Mutations in a minibinder against ribosomal protein uL13

The target was large ribosomal subunit protein uL13 from Thermoprotei.

Target sequence: MSQADVVIIDATNQILGRMCSKVVNLLKEGKKVYIVNAEKAVISGPKARVVEGYKLLFTVGTLFNPYKQGIRRPRSPINIVKRTIRGMLPKTPKGLRMLKNVKVYIGVPKELEGKQTLRFEDADVKRLKGKYITVEELAKEMGWNAYVKPAK

Starting binder sequence: MSFSELLAYITDPAAMLYFAIEIASERGGSEEELREIRRALEENSDRFSEDELNAMRDRLRELQ

A model of the two together, with the target as the first chain:
Amino acid sequence: MSQADVVIIDATNQILGRMCSKVVNLLKEGKKVYIVNAEKAVISGPKARVVEGYKLLFTVGTLFNPYKQGIRRPRSPINIVKRTIRGMLPKTPKGLRMLKNVKVYIGVPKELEGKQTLRFEDADVKRLKGKYITVEELAKEMGWNAYVKPAK
Amino acid sequence: MSFSELLAYITDPAAMLYFAIEIASERGGSEEELREIRRALEENSDRFSEDELNAMRDRLRELQ
């Protein structure tokens, strides 16, 4: 678990797309990657536009399958991050094996507490010039928090 | 509002575009869906590095 073949990424204040691209490079090198604090990653853009874009992808859109399979389940921060990574990987057996080498967590699991984490400087939220929201905020807007359903 | 137009409002659209590619991949993207994703990529191409463009183009090509 503590060998150089394992990398633990702290997603806090990491730009989602940039961070996931870096993770994919690590997966291509044969690394196992743990992503902690996934809910604290950020997505650039004004909240309303980001939420509208992701809801279009999950709900009903002229671009995608009219069946609403993915929109009947709340999309957790884990799912959002993992699907972004999956989209960057080829749809081959090799790509699927790489996907199995990434594990995504909300917060920091007990097993990984106290272990050294990495952050990517070129993915830091300080690189953004404008507004952003966290992955957690996005997930909640899409219904992830099943205990509290926001009014329409 | 089209997907391409929504991306224009996003400061860093890479995550959303890769997510769209994944959704299309999971559901078996129609020619129309793939065309719209590709249009969004190309209409916003100045917002991505050459490496990102090529990677996204490769992922889309794999779906056809």

All structures and mutational effects were computed, and none was measured experimentally.

1. Binder arginine 59, in helix 4, was mutated to tryptophan. The arginine had rested against target Met88, Leu89 and Pro90. With tryptophan present, the binder's hold was predicted to loosen, and the starting design remained the parent. No reliable bound structure emerged, so added bulk and lost charge were only possible explanations.

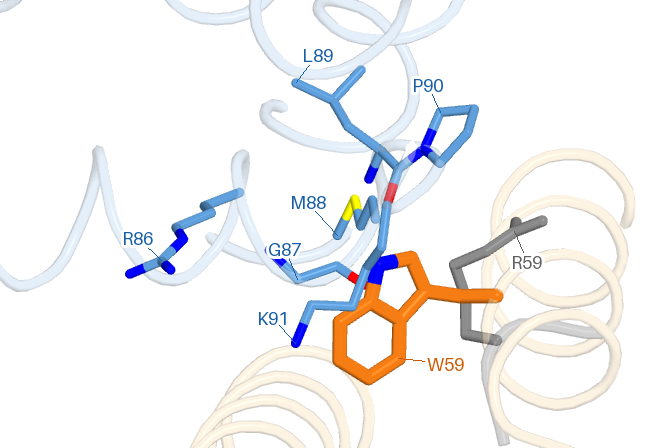
Binder arginine 59 (gray) to tryptophan (orange), with target Met88, Leu89 and Pro90 (blue). Only one of the repeated predictions is pictured each time, with dashes for its possible hydrogen bonds; the text goes by what most predictions agree on, which may be fewer bonds.

2. Binder aspartate 12 was mutated to glutamate and phenylalanine 19 to lysine. The loop aspartate had formed a salt bridge with target Arg18 and a backbone hydrogen bond to Ser44; the phenylalanine, in helix 2, had contacted target Tyr54, Leu57, Phe58, Ile80 and Arg83. All told, the mutant was predicted to bind more weakly than the parent. It could not be placed reliably. A charge in that largely hydrophobic patch was plausibly costly, but the two effects were not separated.

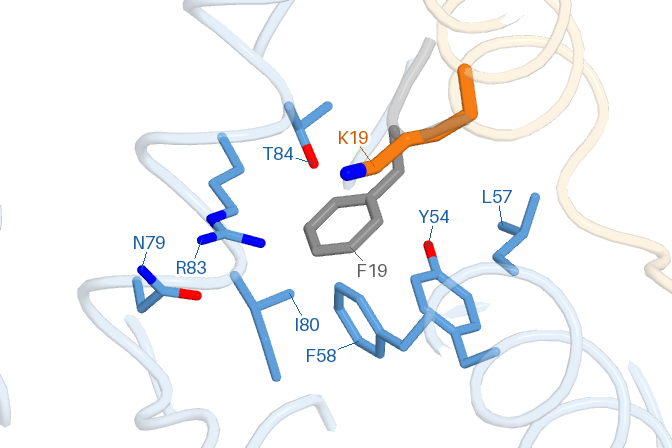
Binder phenylalanine 19 to lysine, with target Tyr54, Leu57, Phe58, Ile80 and Arg83.

3. Binder arginine 59, beside target Met88, Leu89 and Pro90, was mutated to methionine. According to the prediction, this mutant bound worse than the parent. Its placement was uncertain, but the result suggested that a long, flexible side chain alone could not replace arginine.

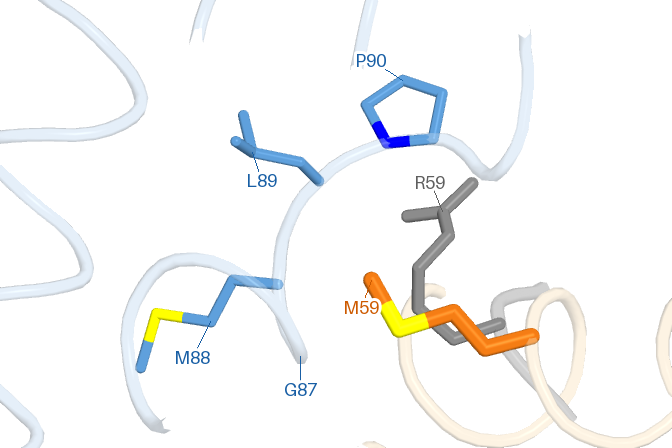
Binder arginine 59 to methionine, with target Met88, Leu89 and Pro90.

4. Binder isoleucine 10, a loop residue touching target Arg49 and Val50, was mutated to glutamate. The calculation indicated that this might make the binder less potent than the parent. No dependable complex was obtained. Lost nonpolar packing may have outweighed any attraction to target Arg49.

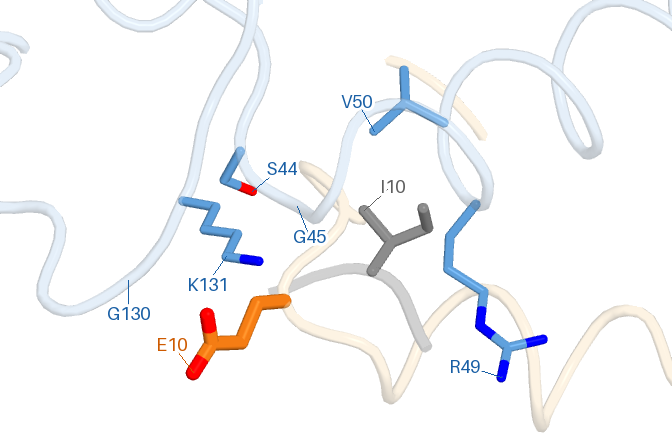
Binder isoleucine 10 to glutamate, with target Ser44, Gly45, Arg49 and Val50.

5. Binder tyrosine 18, which lay in helix 2 against target Met88, was mutated to phenylalanine. The modelled mutant performed about on par with the parent and was not retained. The new ring contacted target Gly87 and Met88, and the hydroxyl appeared dispensable.

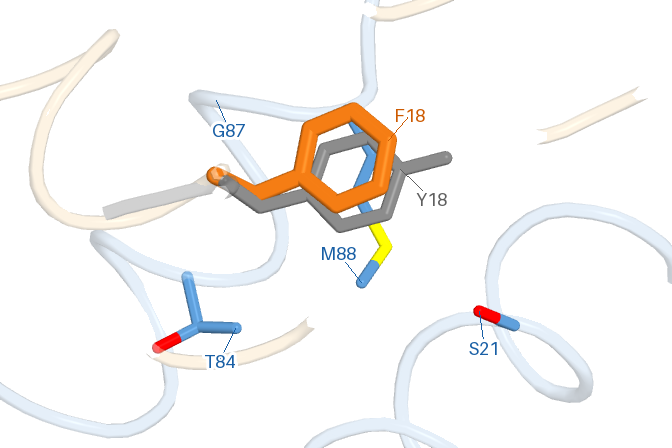
Binder tyrosine 18 to phenylalanine, with target Ser21, Thr84, Gly87 and Met88.

6. Binder tyrosine 9 was mutated to aspartate and serine 30 to glutamate. The tyrosine, in helix 1, had leaned on target Arg49; the loop serine had no persistent partner. With both mutations present, the predicted hold tightened, and this mutant became the parent. Binder Asp9 kept the packing and added a salt bridge to target Arg49, while binder Glu30 only grazed target Thr62. Binder Arg27 also gained a hydrogen bond to the backbone of target Leu57. The new charge pair was a plausible contributor, although neither mutation was tested alone.

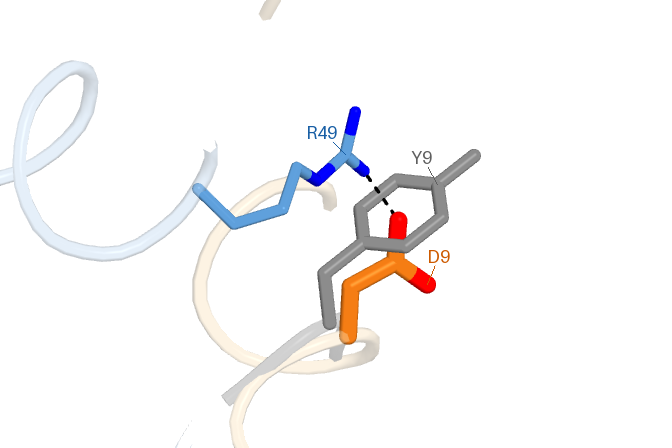
Binder tyrosine 9 to aspartate, with target Arg49.

7. Binder aspartate 9 was mutated to glutamine and glutamate 33 to arginine. The aspartate had paired with target Arg49; the glutamate, in helix 3, had brushed target Thr62. Overall, predicted binding was about the same, and the parent was kept. Binder Gln9 hydrogen-bonded to target Arg49, binder Arg33 met target Val60, and binder Arg27 lost its bond to target Leu57. A neutral hydrogen bond may have substituted for the salt bridge, or opposing effects may have cancelled.

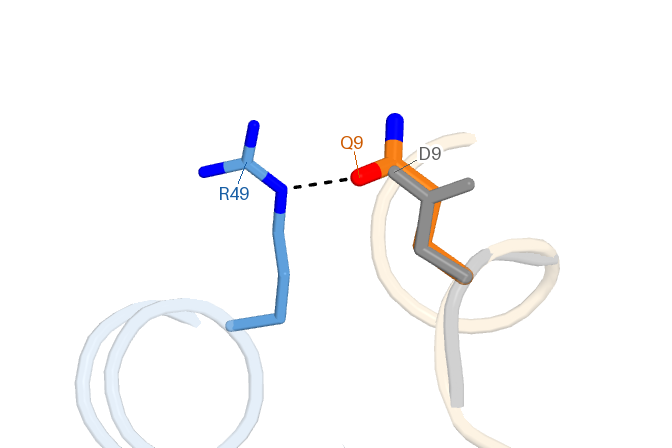
Binder aspartate 9 to glutamine, with target Arg49.

8. Binder threonine 11, a loop residue in marginal contact with target Ser44 and Gly45, was mutated to glutamate. According to the prediction, this mutant bound far better than the parent, which it replaced. The glutamate packed against target Leu128 and Lys129, hydrogen-bonded to the backbone of Lys129 and Gly130, and bonded to target Ser44 through its own backbone. Binder Ile10 moved from target Arg49 and Val50 to Ser44 and Gly45. The longer side chain probably anchored the binder by bringing a carboxylate within reach of the target loop's backbone amides.

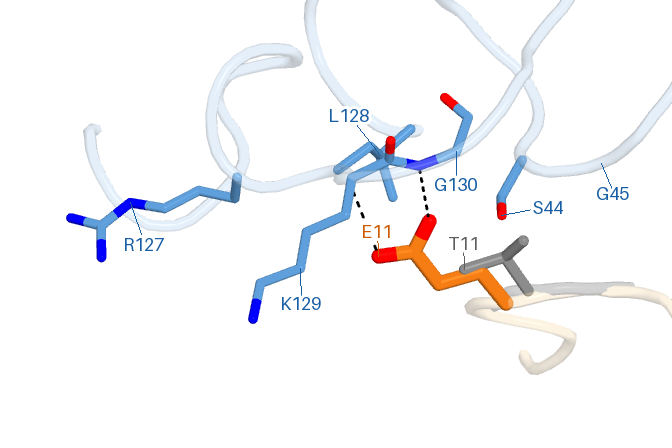
Binder threonine 11 to glutamate, with target Ser44, Leu128, Lys129 and Gly130.

9. Binder aspartate 12 was mutated to glutamate and arginine 27 to lysine. The aspartate had engaged target Arg18 and Ser44; the arginine, in helix 2, had bonded to the backbone of target Leu57. The calculation suggested a less potent binder than the parent. Binder Glu12 kept both interactions and added target Ile15 and Leu128, whereas binder Lys27 merely skimmed target Gly61 and Thr62. Binder Tyr18 gained contacts with target Gly17, Ser21 and Thr84, but binder Ile10 and Ile23 lost packing. Either mutation could have caused the decline.

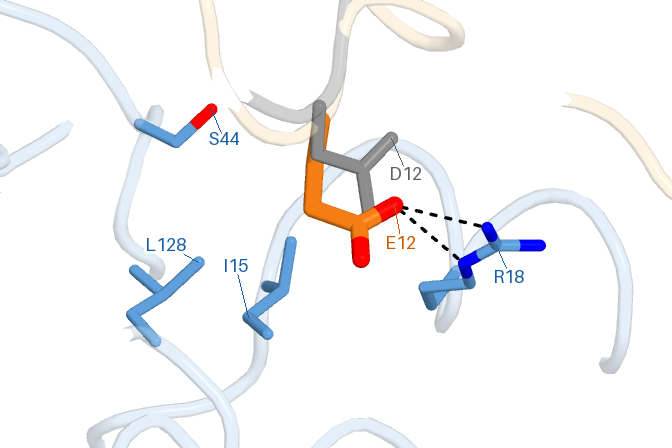
Binder aspartate 12 to glutamate, with target Ile15, Arg18, Ser44 and Leu128.

10. Binder arginine 27, hydrogen-bonded to the backbone of target Leu57, was mutated to phenylalanine. Against the target, the modelled mutant performed worse than the parent. The ring met target Gly61 and Lys68, binder Phe19 lost target Ile80, and binder Ile23 exchanged target Phe58 for Val60. The new packing apparently did not compensate for losing a hydrogen-bond donor and disturbing helix 2 contacts.

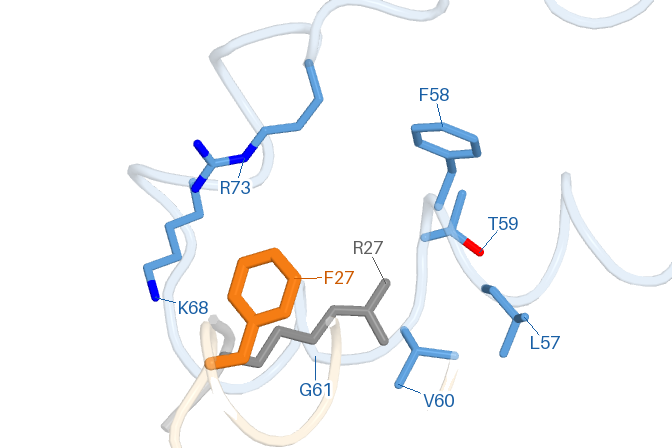
Binder arginine 27 to phenylalanine, with target Leu57, Phe58, Gly61 and Lys68.

11. Binder leucine 6, which touched target Glu52 from helix 1, was mutated to isoleucine. With isoleucine present, the hold was predicted to tighten, and the mutant became the parent. The new side chain reached target Arg49 and Gly53 as well as Glu52. Branching closer to the backbone probably gave a better fit against this target helix.

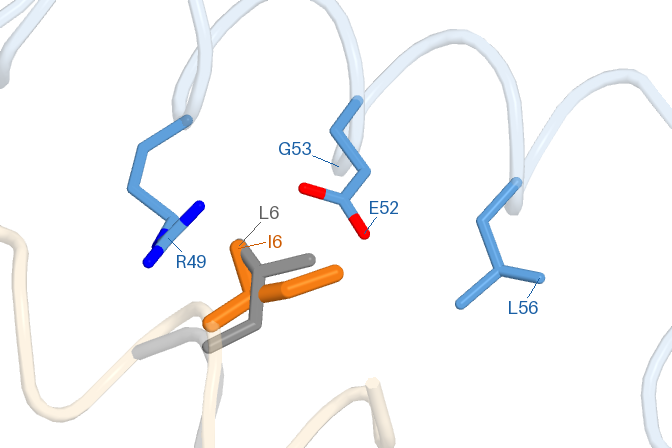
Binder leucine 6 to isoleucine, with target Arg49, Glu52 and Gly53.

12. Binder glutamates 22 and 26, in helix 2, were both mutated to arginine. The first had formed salt bridges with target Arg83, Arg86 and Lys91, and the second with Arg83. All told, predicted binding was far weaker than the parent's. The binder shifted, leaving its Arg22 scarcely touching target Leu56 and its Arg26 without a stable partner. Repulsion from the basic patch was the likely cause, although each mutation's share was unresolved.

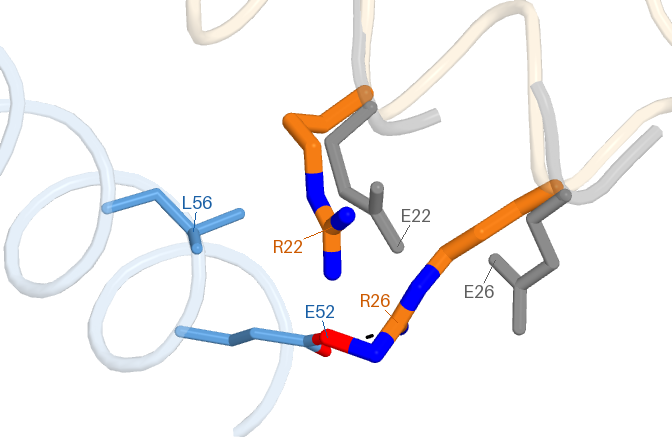
Binder glutamates 22 and 26 to arginine, with the parent laid onto the new pose beside target Glu52 and Leu56.

13. Binder arginine 59, which in this parent contacted target Pro90, was mutated to tyrosine. According to the prediction, the mutant bound worse than the parent. The tyrosine lay along target Met88 through Lys91 and hydrogen-bonded to the Met88 backbone. However, binder Glu62 lost its bond to the backbone of target Lys91, and binder Ile10 lost target Gly45. These mixed changes did not clearly explain the result.

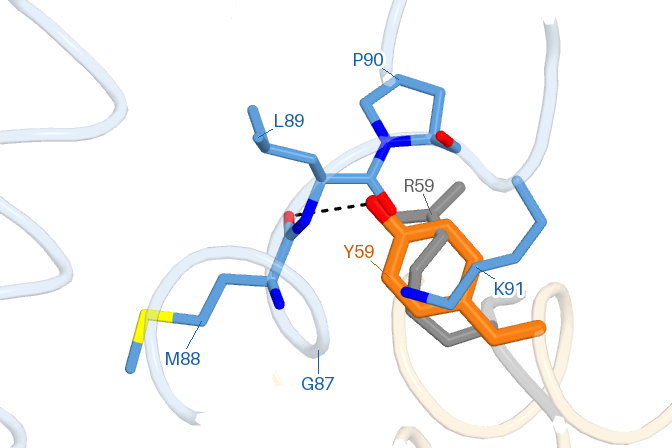
Binder arginine 59 to tyrosine, with target Met88, Leu89, Pro90 and Lys91.

14. Binder glutamate 11, which engaged target Leu128, Lys129 and Gly130, was mutated to proline. The calculation pointed to a far less potent binder than the parent. Proline made only glancing contact with target Ser44 and Gly45, and binder Ile10 returned to target Arg49. Loss of the hydrogen bonds to the target loop was the probable reason, perhaps compounded by proline's rigidity.

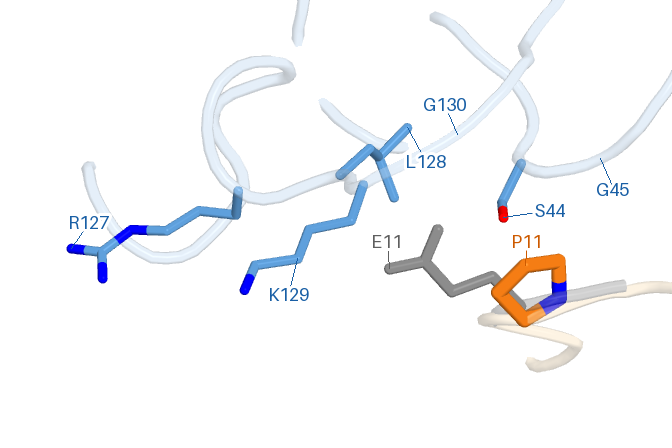
Binder glutamate 11 to proline, with target Ser44, Gly45, Lys129 and Gly130.

15. Binder tyrosine 18, now against target Gly87 and Met88, was again mutated to phenylalanine. The modelled mutant performed much like the parent and was not retained. Both contacts persisted, and binder Arg59 gained target Leu89. The ring again seemed sufficient without its hydroxyl.

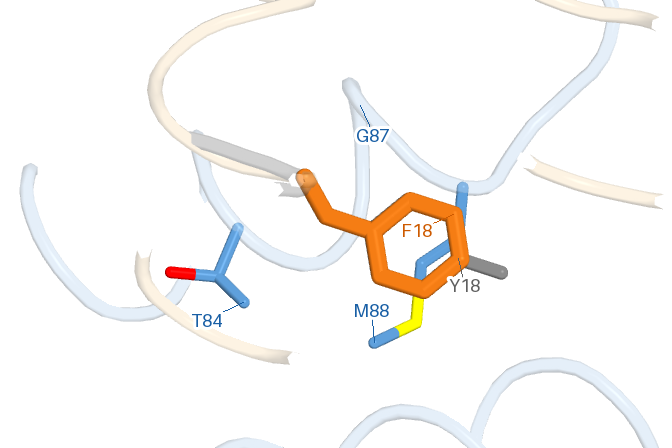
Binder tyrosine 18 to phenylalanine, with target Thr84, Gly87 and Met88.

16. Binder glutamate 11 was mutated to lysine and arginine 59 to methionine. The glutamate had held target Leu128 through Gly130, and the arginine had touched target Pro90. With both mutations present, the predicted hold loosened greatly relative to the parent. Binder Lys11 contacted target Lys129 without the hydrogen bonds, binder Met59 met target Met88, and binder Glu62 lost its bond to target Lys91. Lysine's inability to accept those hydrogen bonds probably mattered, but the methionine alone had also been unfavorable in the starting design.

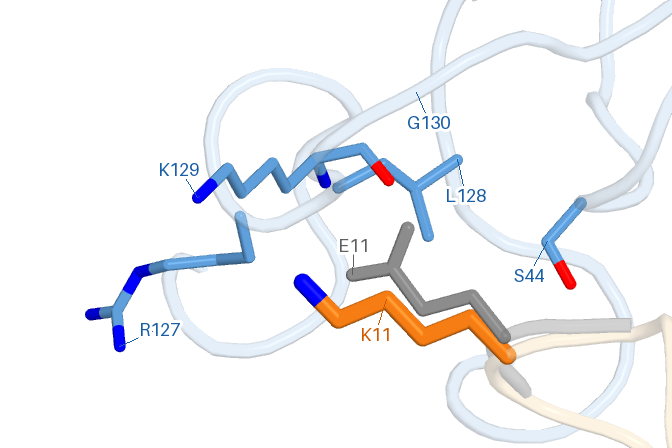
Binder glutamate 11 to lysine, with target Leu128, Lys129 and Gly130.

The best design was mutant 11, predicted to bind far better than the starting binder. It carried leucine 6 to isoleucine, tyrosine 9 to aspartate, threonine 11 to glutamate and serine 30 to glutamate.

Final binder sequence: MSFSEILADIEDPAAMLYFAIEIASERGGEEEELREIRRALEENSDRFSEDELNAMRDRLRELQ

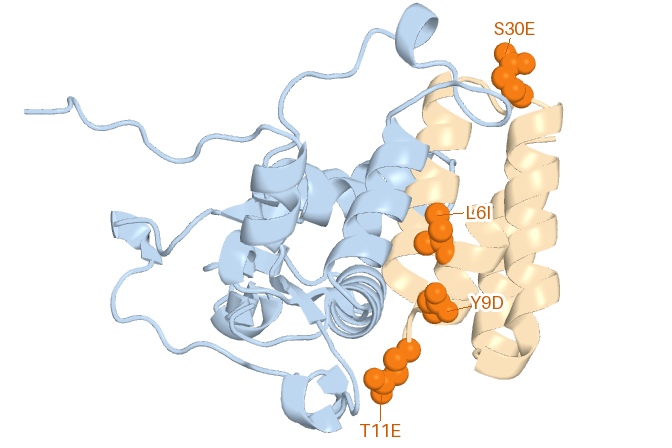
The final complex, with the target pale blue, the binder pale orange and the side chains differing from the start as orange spheres.

The predictions favored a binder with acidic side chains around a hydrophobic center. The clearest preference was for glutamate at binder position 11, bonding to the backbone of target Lys129 and Gly130. Binder Glu22 and Glu26 jointly suited the basic patch around target Arg83, and binder Asp12 paired with target Arg18. Aspartate, or possibly glutamine, at binder position 9 complemented target Arg49, while the value of binder Glu30 remained unknown.

At the center, binder Met16 and Phe19 covered the surface around target Tyr54. Elsewhere on the binder, the predictions favored isoleucine over leucine at 6, accepted tyrosine or phenylalanine at 18, and preferred arginine at 27 and 59. They disfavored glutamate at 10, proline at 11, phenylalanine at 27, aromatic residues or methionine at 59, and joint charge reversal at 22 and 26. Lysine at 11, 19 or 27 and glutamate at 12 were also suspect, although tested only in double mutants.